# Fitting a minibinder to a PIN-family toxin

This site asks a binder to cover hydrophobic side chains on several helices while accommodating the lysines, arginine and carboxylates around them, all of which are costly to strip of water. The target is a putative PIN-family toxin from a Bacteroidota toxin-antitoxin system, and the binder is a helical protein of 71 residues. All structures and binding effects here are computed predictions rather than laboratory measurements.

Target sequence: MNPKKIILDTNLWISFLISEKFNQIDRLIENKEIIIVFSEELIEEFIDVVNRPKLKKYFSKKDIERVLECLDEFALLVEVKSNVKICRDKKDNFLLNLSIDSEADFLLTGDKDLLVLEKIKSTKIVTFSHFITSLA

Starting binder: QSRESGGEFFNRLARQFARRASPDEIRDILLDIFEDPSFDPDLAEDIARKYPYALRDDAGRAARLIERSRQ

The two are predicted to dock like this:
Amino acid sequence: MNPKKIILDTNLWISFLISEKFNQIDRLIENKEIIIVFSEELIEEFIDVVNRPKLKKYFSKKDIERVLECLDEFALLVEVKSNVKICRDKKDNFLLNLSIDSEADFLLTGDKDLLVLEKIKSTKIVTFSHFITSLA
Amino acid sequence: QSRESGGEFFNRLARQFARRASPDEIRDILLDIFEDPSFDPDLAEDIARKYPYALRDDAGRAARLIERSRQ
């Protein structure tokens, strides 16, 4: 069975921590229909965001360590070596390069500068809601 | 402890946040979400619907940001 490789931007991960939206994909992960793609840079960004004052007091150091353990269990960690510069924003280009190097099937984002591209190589660029609806 | 699946763990953290966060703190986070153009507008709207009490004083701003992000 070949799971679909999915890239989730950091904002989606934050939304999972403040809402129960992760339940929409947890069965897909358990059934090996999807696998989450991460990179060291995305992990670092996630840690930075959850340590911001708005969020820090709700998530203990132990909670964050457990999150990282979960990512190690269901995520594919990819080293980014590509360096395409299609977008003005460096963060957007990073996600495109991760898509290329991971051979991801989908990049899930709300960023209109990425969505307008529709795809990069074999990676389709769609919103989380569009992705979930398309599985129905 | 290790019996909890990753998905169950993430949902437990979300429930923990919902129980502990003050309306003011939730409002600040939600407004950041709506001002960040990289958030999925449908997902942002769904999250805002979960916490309507936190947006009471800024409902017009939140509504305008949701509408702009959808267009």

Each design mutates the incumbent, meaning the best binder so far.

## 1. Ile29→Ala

Ile29, in the binder's second helix, rests against target Lys54 and Leu55. The binder bearing Ile29→Ala underperforms the incumbent in the prediction. No reliable bound structure emerges, but alanine probably leaves too little hydrocarbon to cover this patch.

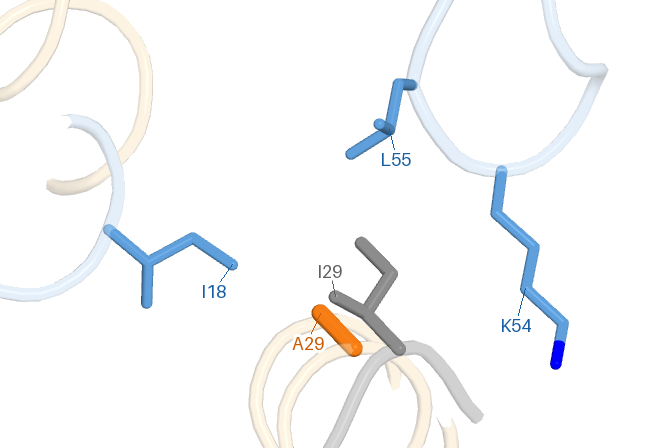
Binder Ile29→Ala, with the old side chain in gray, the new one in orange, and target Ile18, Lys54 and Leu55 in blue. Each close-up shows one of several predicted models, with close polar atoms joined by dashes; a bond that most other predictions lack is treated as absent in the text.

## 2. Tyr51→Met

The binder's loop residue Tyr51 hydrogen-bonds to the backbone of target Ile18. The Tyr51→Met variant is expected to bind worse. Its placement is uncertain, though methionine's lack of a hydroxyl for that bond is a plausible cause.

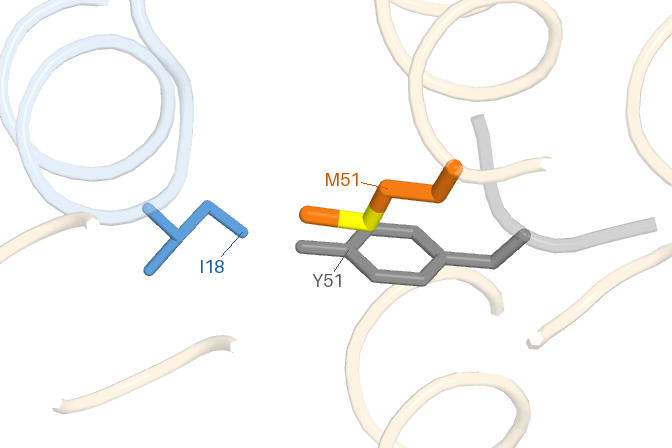
Binder Tyr51→Met beside target Ile18.

## 3. Glu25→Tyr

Glu25, in binder helix 2, forms a salt bridge with target Lys57 and both touches and hydrogen-bonds to Tyr58. Glu25→Tyr is a large predicted loss for binding. The complex cannot be modelled confidently; presumably a bulky neutral ring cannot replace the carboxylate's charge pairing.

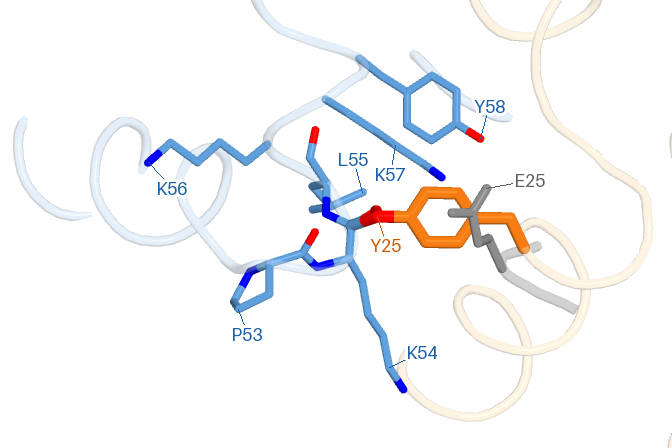
Binder Glu25→Tyr with target residues Pro53 through Tyr58.

## 4. Phe39→Gly

Consider Phe39→Gly, in a binder loop where the ring lies against target Asn11 and Ser15. Computed affinity is lowered relative to the incumbent, and the bound geometry is unresolved. Glycine removes packing and frees the backbone, either of which could be responsible.

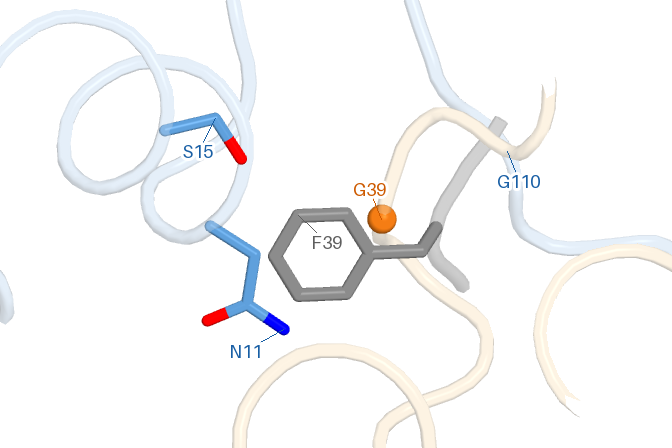
Binder Phe39→Gly near target Asn11, Ser15 and Gly110.

## 5. Phe17→Met

Phe17 projects from binder helix 1 onto target Ile18, Tyr58 and Phe59. With Phe17→Met in place, the binder is predicted to hold more loosely. There are no dependable contacts to inspect, but flexible methionine may suit this aromatic patch less well than a flat ring.

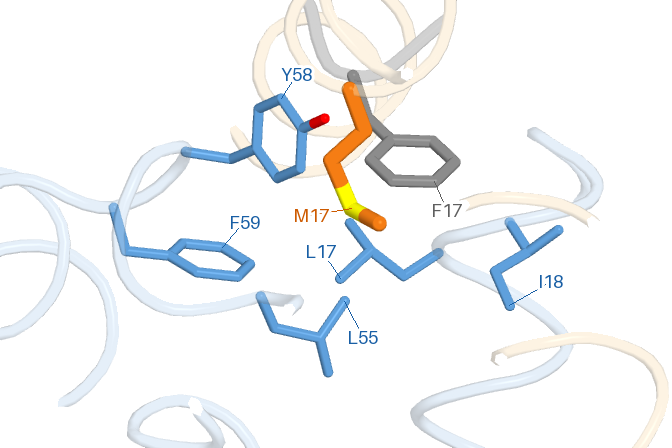
Binder Phe17→Met among target Ile18, Tyr58 and Phe59.

## 6. Asp28→Glu and Asp36→Lys

Binder Asp28, in helix 2, grazes target Lys54, while Asp36 in the following loop hydrogen-bonds to target Asn11. The binder bearing Asp28→Glu and Asp36→Lys is predicted to underperform the incumbent, with no clear docking position. The charge reversal may disrupt the hydrogen bond, but neither mutation is tested alone.

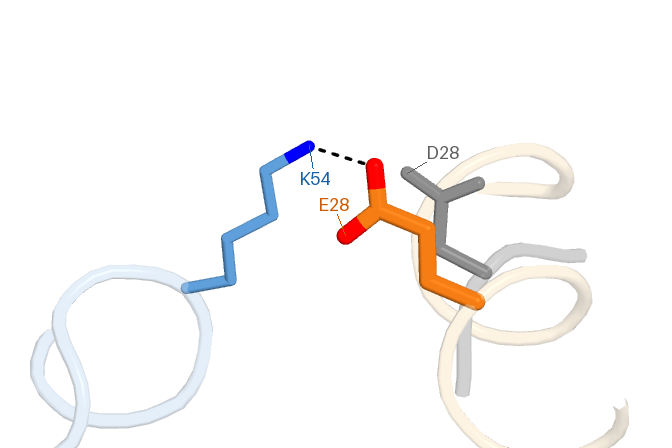
Binder Asp28→Glu beside target Lys54.

## 7. Gly7→Tyr and Leu43→Val

Gly7, in binder helix 1, scarcely reaches target Phe22 and Asp26; Leu43, in helix 3, leans on target Ser15 and Lys21. The variant with Gly7→Tyr and Leu43→Val is expected to bind worse. Without a trustworthy complex, crowding by tyrosine and valine's shorter reach both remain possible causes.

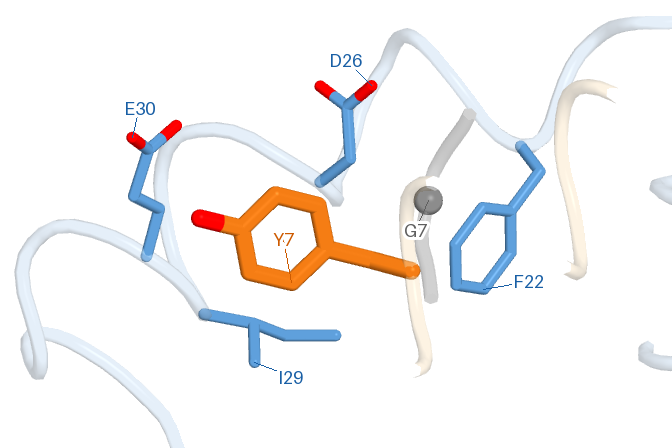
Binder Gly7→Tyr near target Phe22 and Asp26.

## 8. Leu13→Asp and Phe39→Tyr

Leu13, in binder helix 1, contacts target Phe59 and Asp63, and binder Phe39 meets target Asn11 and Ser15. Leu13→Asp with Phe39→Tyr is a large computed loss for binding. No convincing arrangement results. Burying a carboxylate beside target Asp63 should be costly, although the added hydroxyl may contribute too.

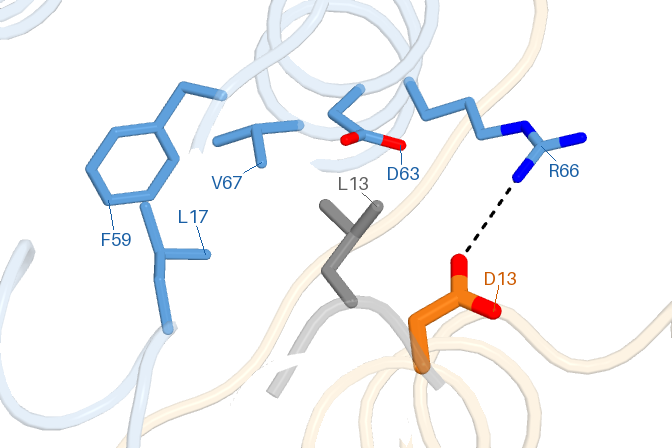
Binder Leu13→Asp near target Leu17, Phe59 and Asp63.

## 9. Ser38→Thr

Consider Ser38→Thr. This binder loop serine hydrogen-bonds to target Asn11, rests on Asp111, and makes backbone-to-backbone hydrogen bonds with Gly110 and Asp111. Predicted affinity is greatly raised, and this design becomes the incumbent.

Threonine keeps the contacts with target Asn11 and Asp111, but the Gly110 bond disappears, as does binder Lys50's salt bridge to target Glu20. The contacts do not explain the gain; perhaps the β-branched side chain steadies the loop.

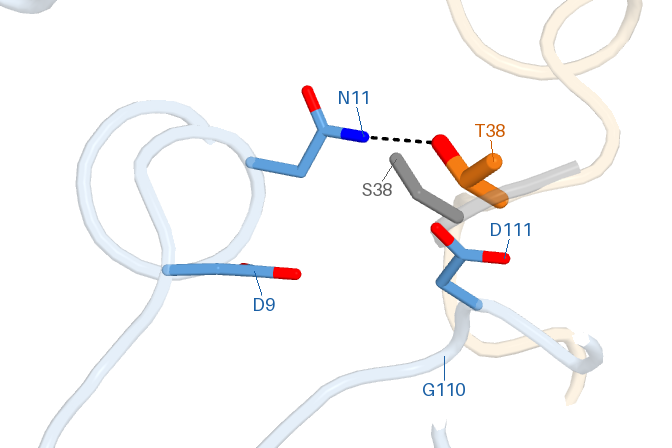
Binder Ser38→Thr with target Asp9, Asn11, Gly110 and Asp111.

## 10. Phe10→Met and Phe17→Tyr

Phe10, in binder helix 1, nestles among target Trp13, Phe16, Leu17, Phe22 and Val67, while binder Phe17 covers target Ile18, Tyr58 and Phe59. Once Phe10→Met and Phe17→Tyr are introduced, modelled binding is far looser and the binder's position is in doubt. Losing one ring, burying a hydroxyl on the other, or both could account for it.

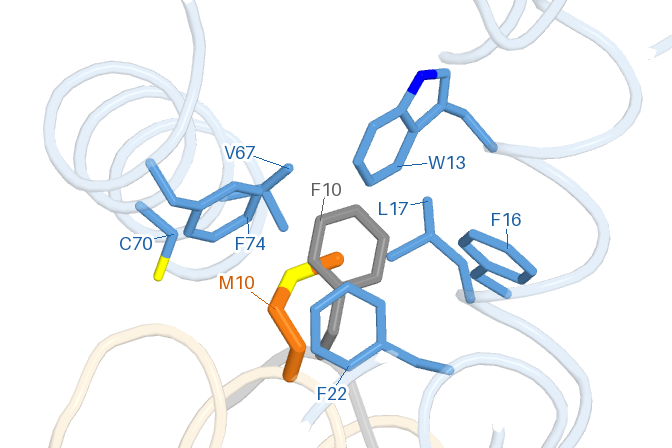
Binder Phe10→Met among target Trp13, Phe16, Leu17, Phe22 and Val67.

## 11. Leu13→Tyr and Ala21→Val

In the incumbent, Leu13 touches target Leu17, Phe59 and Asp63, and loop residue Ala21 touches target Tyr58. The binder bearing Leu13→Tyr and Ala21→Val falls far short of the incumbent in the prediction.

Both new residues keep those partners. Tyr13 also hydrogen-bonds to target Asp63 and the Tyr58 backbone, while binder Gln16 loses its bonds to both. Tyrosine may simply displace a well-placed neighbor, though valine's share is unknown.

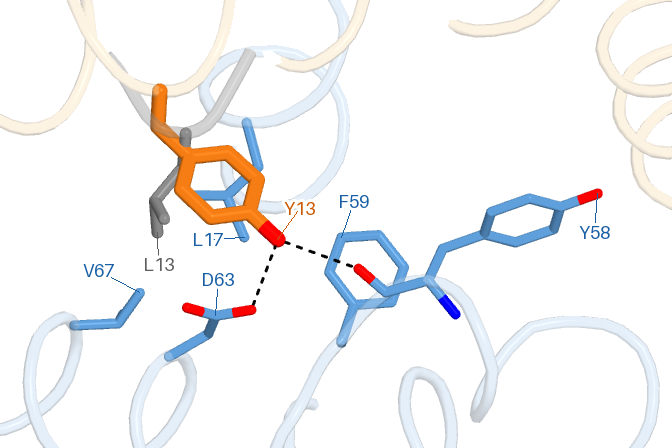
Binder Leu13→Tyr with target Leu17, Tyr58, Phe59 and Asp63.

## 12. Phe39→His and Asp46→Gln

Binder Phe39 now lies against target Asn11, and Asp46 in binder helix 3 forms a salt bridge with target Lys21. Phe39→His with Asp46→Gln is a large predicted loss for binding. The structure is too uncertain to interpret, but a more polar ring and a missing charge could each hurt.

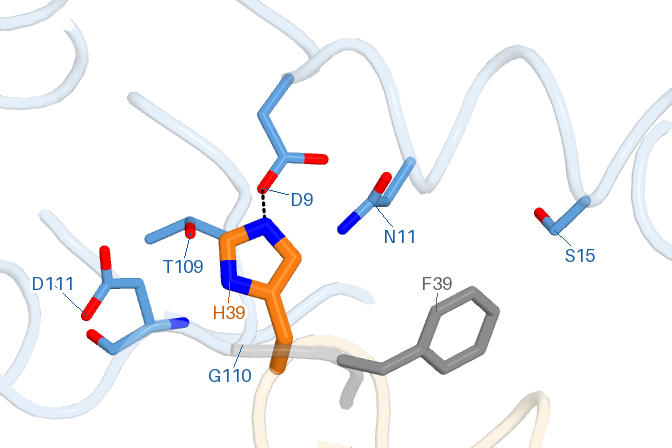
Binder Phe39→His near target Asn11, Ser15 and Gly110.

## 13. Ile29→Tyr

Consider Ile29→Tyr, where the binder's isoleucine meets target Lys54 and Leu55. Computed affinity is lowered. Tyrosine keeps both partners and reaches target Ile18 as well, so the contacts offer no explanation. The ring may be too large to fit comfortably.

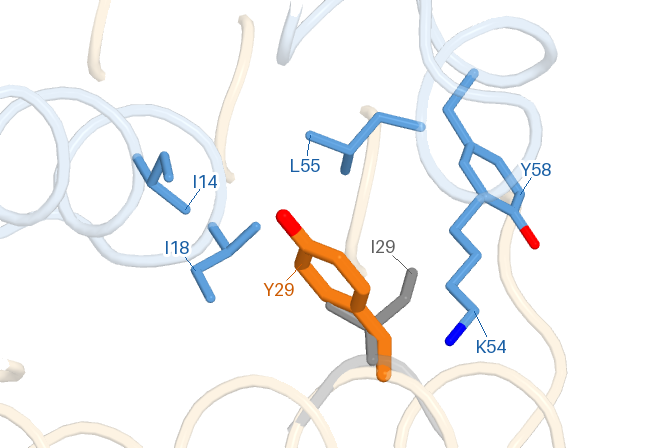
Binder Ile29→Tyr with target Ile18, Lys54, Leu55 and Tyr58.

## 14. Phe9→Leu and Asp40→Glu

Phe9, in binder helix 1, lies across target Asp63, Arg66 and Val67. Binder loop residue Asp40 touches target Thr127 and hydrogen-bonds to the Phe128 backbone. With Phe9→Leu and Asp40→Glu, the binder is predicted to hold more tightly, and both are carried forward.

Leu9 contacts target Arg66, Val67 and Cys70, and binder Arg12 gains a salt bridge to target Asp63. Glu40 adds hydrogen bonds to the backbone and side chain of target Ser129. Leucine may free Asp63 and glutamate may reach farther, but their contributions cannot be separated.

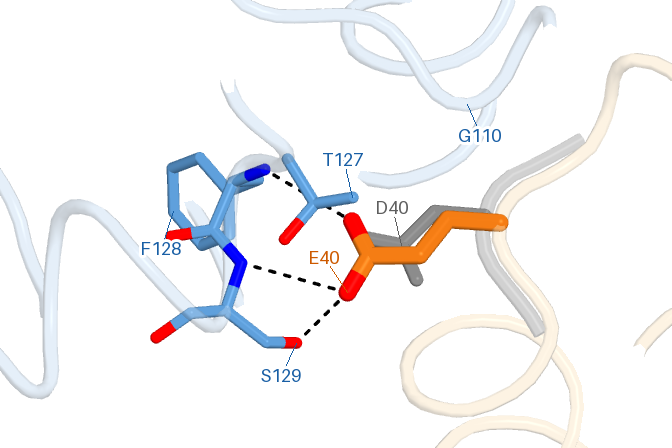
Binder Asp40→Glu beside target Thr127, Phe128 and Ser129.

## 15. Leu9→Glu and Glu25→Asp

Binder Leu9 covers target Arg66, Val67 and Cys70, while binder Glu25 engages target Lys57 and Tyr58. The binder bearing Leu9→Glu and Glu25→Asp is predicted to underperform the incumbent.

Asp25 preserves its predecessor's interactions. Glu9 pairs with target Arg66 but leaves Val67, and binder Asp32 loses its salt bridge to target Lys54. The new ion pair may not repay the lost packing, although the shorter Asp25 could also matter.

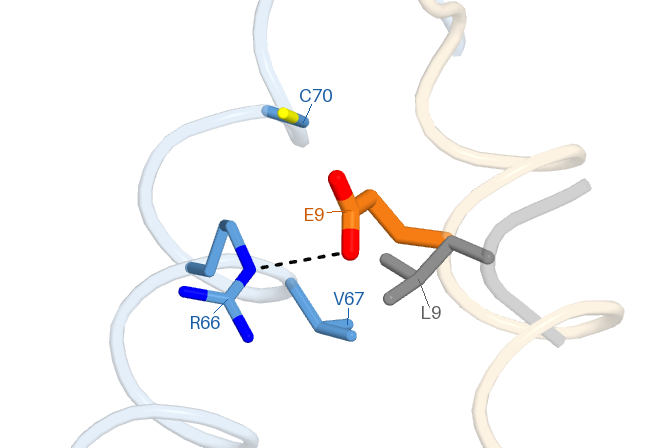
Binder Leu9→Glu with target Arg66, Val67 and Cys70.

## 16. Ile29→Val

The incumbent's Ile29 rests on target Lys54. The Ile29→Val variant is expected to bind about equally well, so isoleucine stays. Valine touches target Lys54 and Leu55. Taken with alanine and tyrosine, this suggests a preference for a medium-sized, branched hydrophobe.

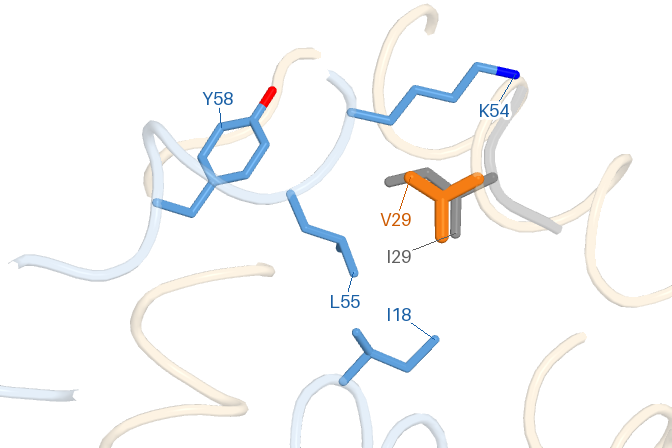
Binder Ile29→Val near target Lys54, Leu55 and Tyr58.

## 17. Ala14→Val and Ala62→Val

Ala14, in binder helix 1, touches target Ile18 and Ser19; Ala62, in binder helix 4, has no persistent target contact. Ala14→Val with Ala62→Val is a predicted gain for binding, and both are kept.

Val14 additionally reaches target Leu17, while Val62 still lacks a target partner. Elsewhere, binder Glu4 gains a salt bridge to target Arg66 and binder Arg15 loses one to target Glu20. Fuller packing by Val14 is plausible, but an indirect effect of Val62 cannot be excluded.

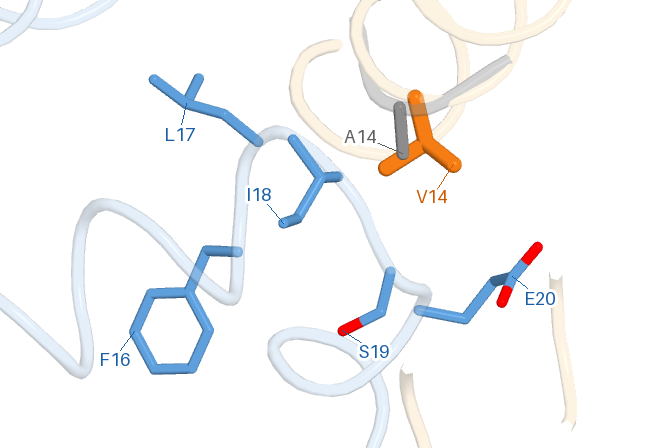
Binder Ala14→Val beside target Leu17, Ile18 and Ser19.

## What the predictions favor

The best design overall is design 17, predicted to bind far better than the start and with a confidently modelled interface. It carries Phe9→Leu, Ala14→Val, Ser38→Thr, Asp40→Glu and Ala62→Val.

Final binder: QSRESGGELFNRLVRQFARRASPDEIRDILLDIFEDPTFEPDLAEDIARKYPYALRDDAGRVARLIERSRQ

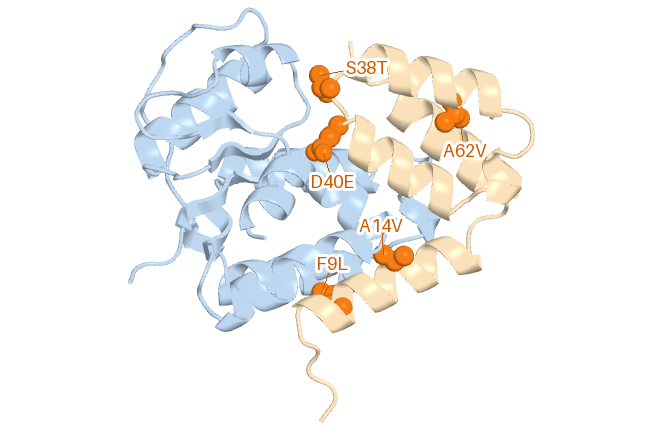
The final complex, with the target pale blue, the binder pale orange and the mutated side chains as orange spheres.

The predictions favor a hydrophobic face on binder helix 1, with phenylalanines at 10 and 17 and aliphatic residues at 9, 13 and 14, covering the target around Leu17, Ile18, Phe59 and Val67. Binder position 29 suits isoleucine or valine.

Around this core, they favor binder carboxylates facing target lysines, most clearly Glu25 opposite Lys57. In the binder's loops, threonine at 38 is the only gain isolated to one mutation, and Phe39's ring and Tyr51's hydrogen bond appear worth keeping. Leu9, Val14 and Glu40 are supported only as members of pairs.

They disfavor stripping away packing side chains, putting tyrosine at binder position 25 or 29 and, less certainly, adding polar groups to the hydrophobic face. Extra contacts alone do not ensure better predicted binding, particularly when they come at a neighbor's expense.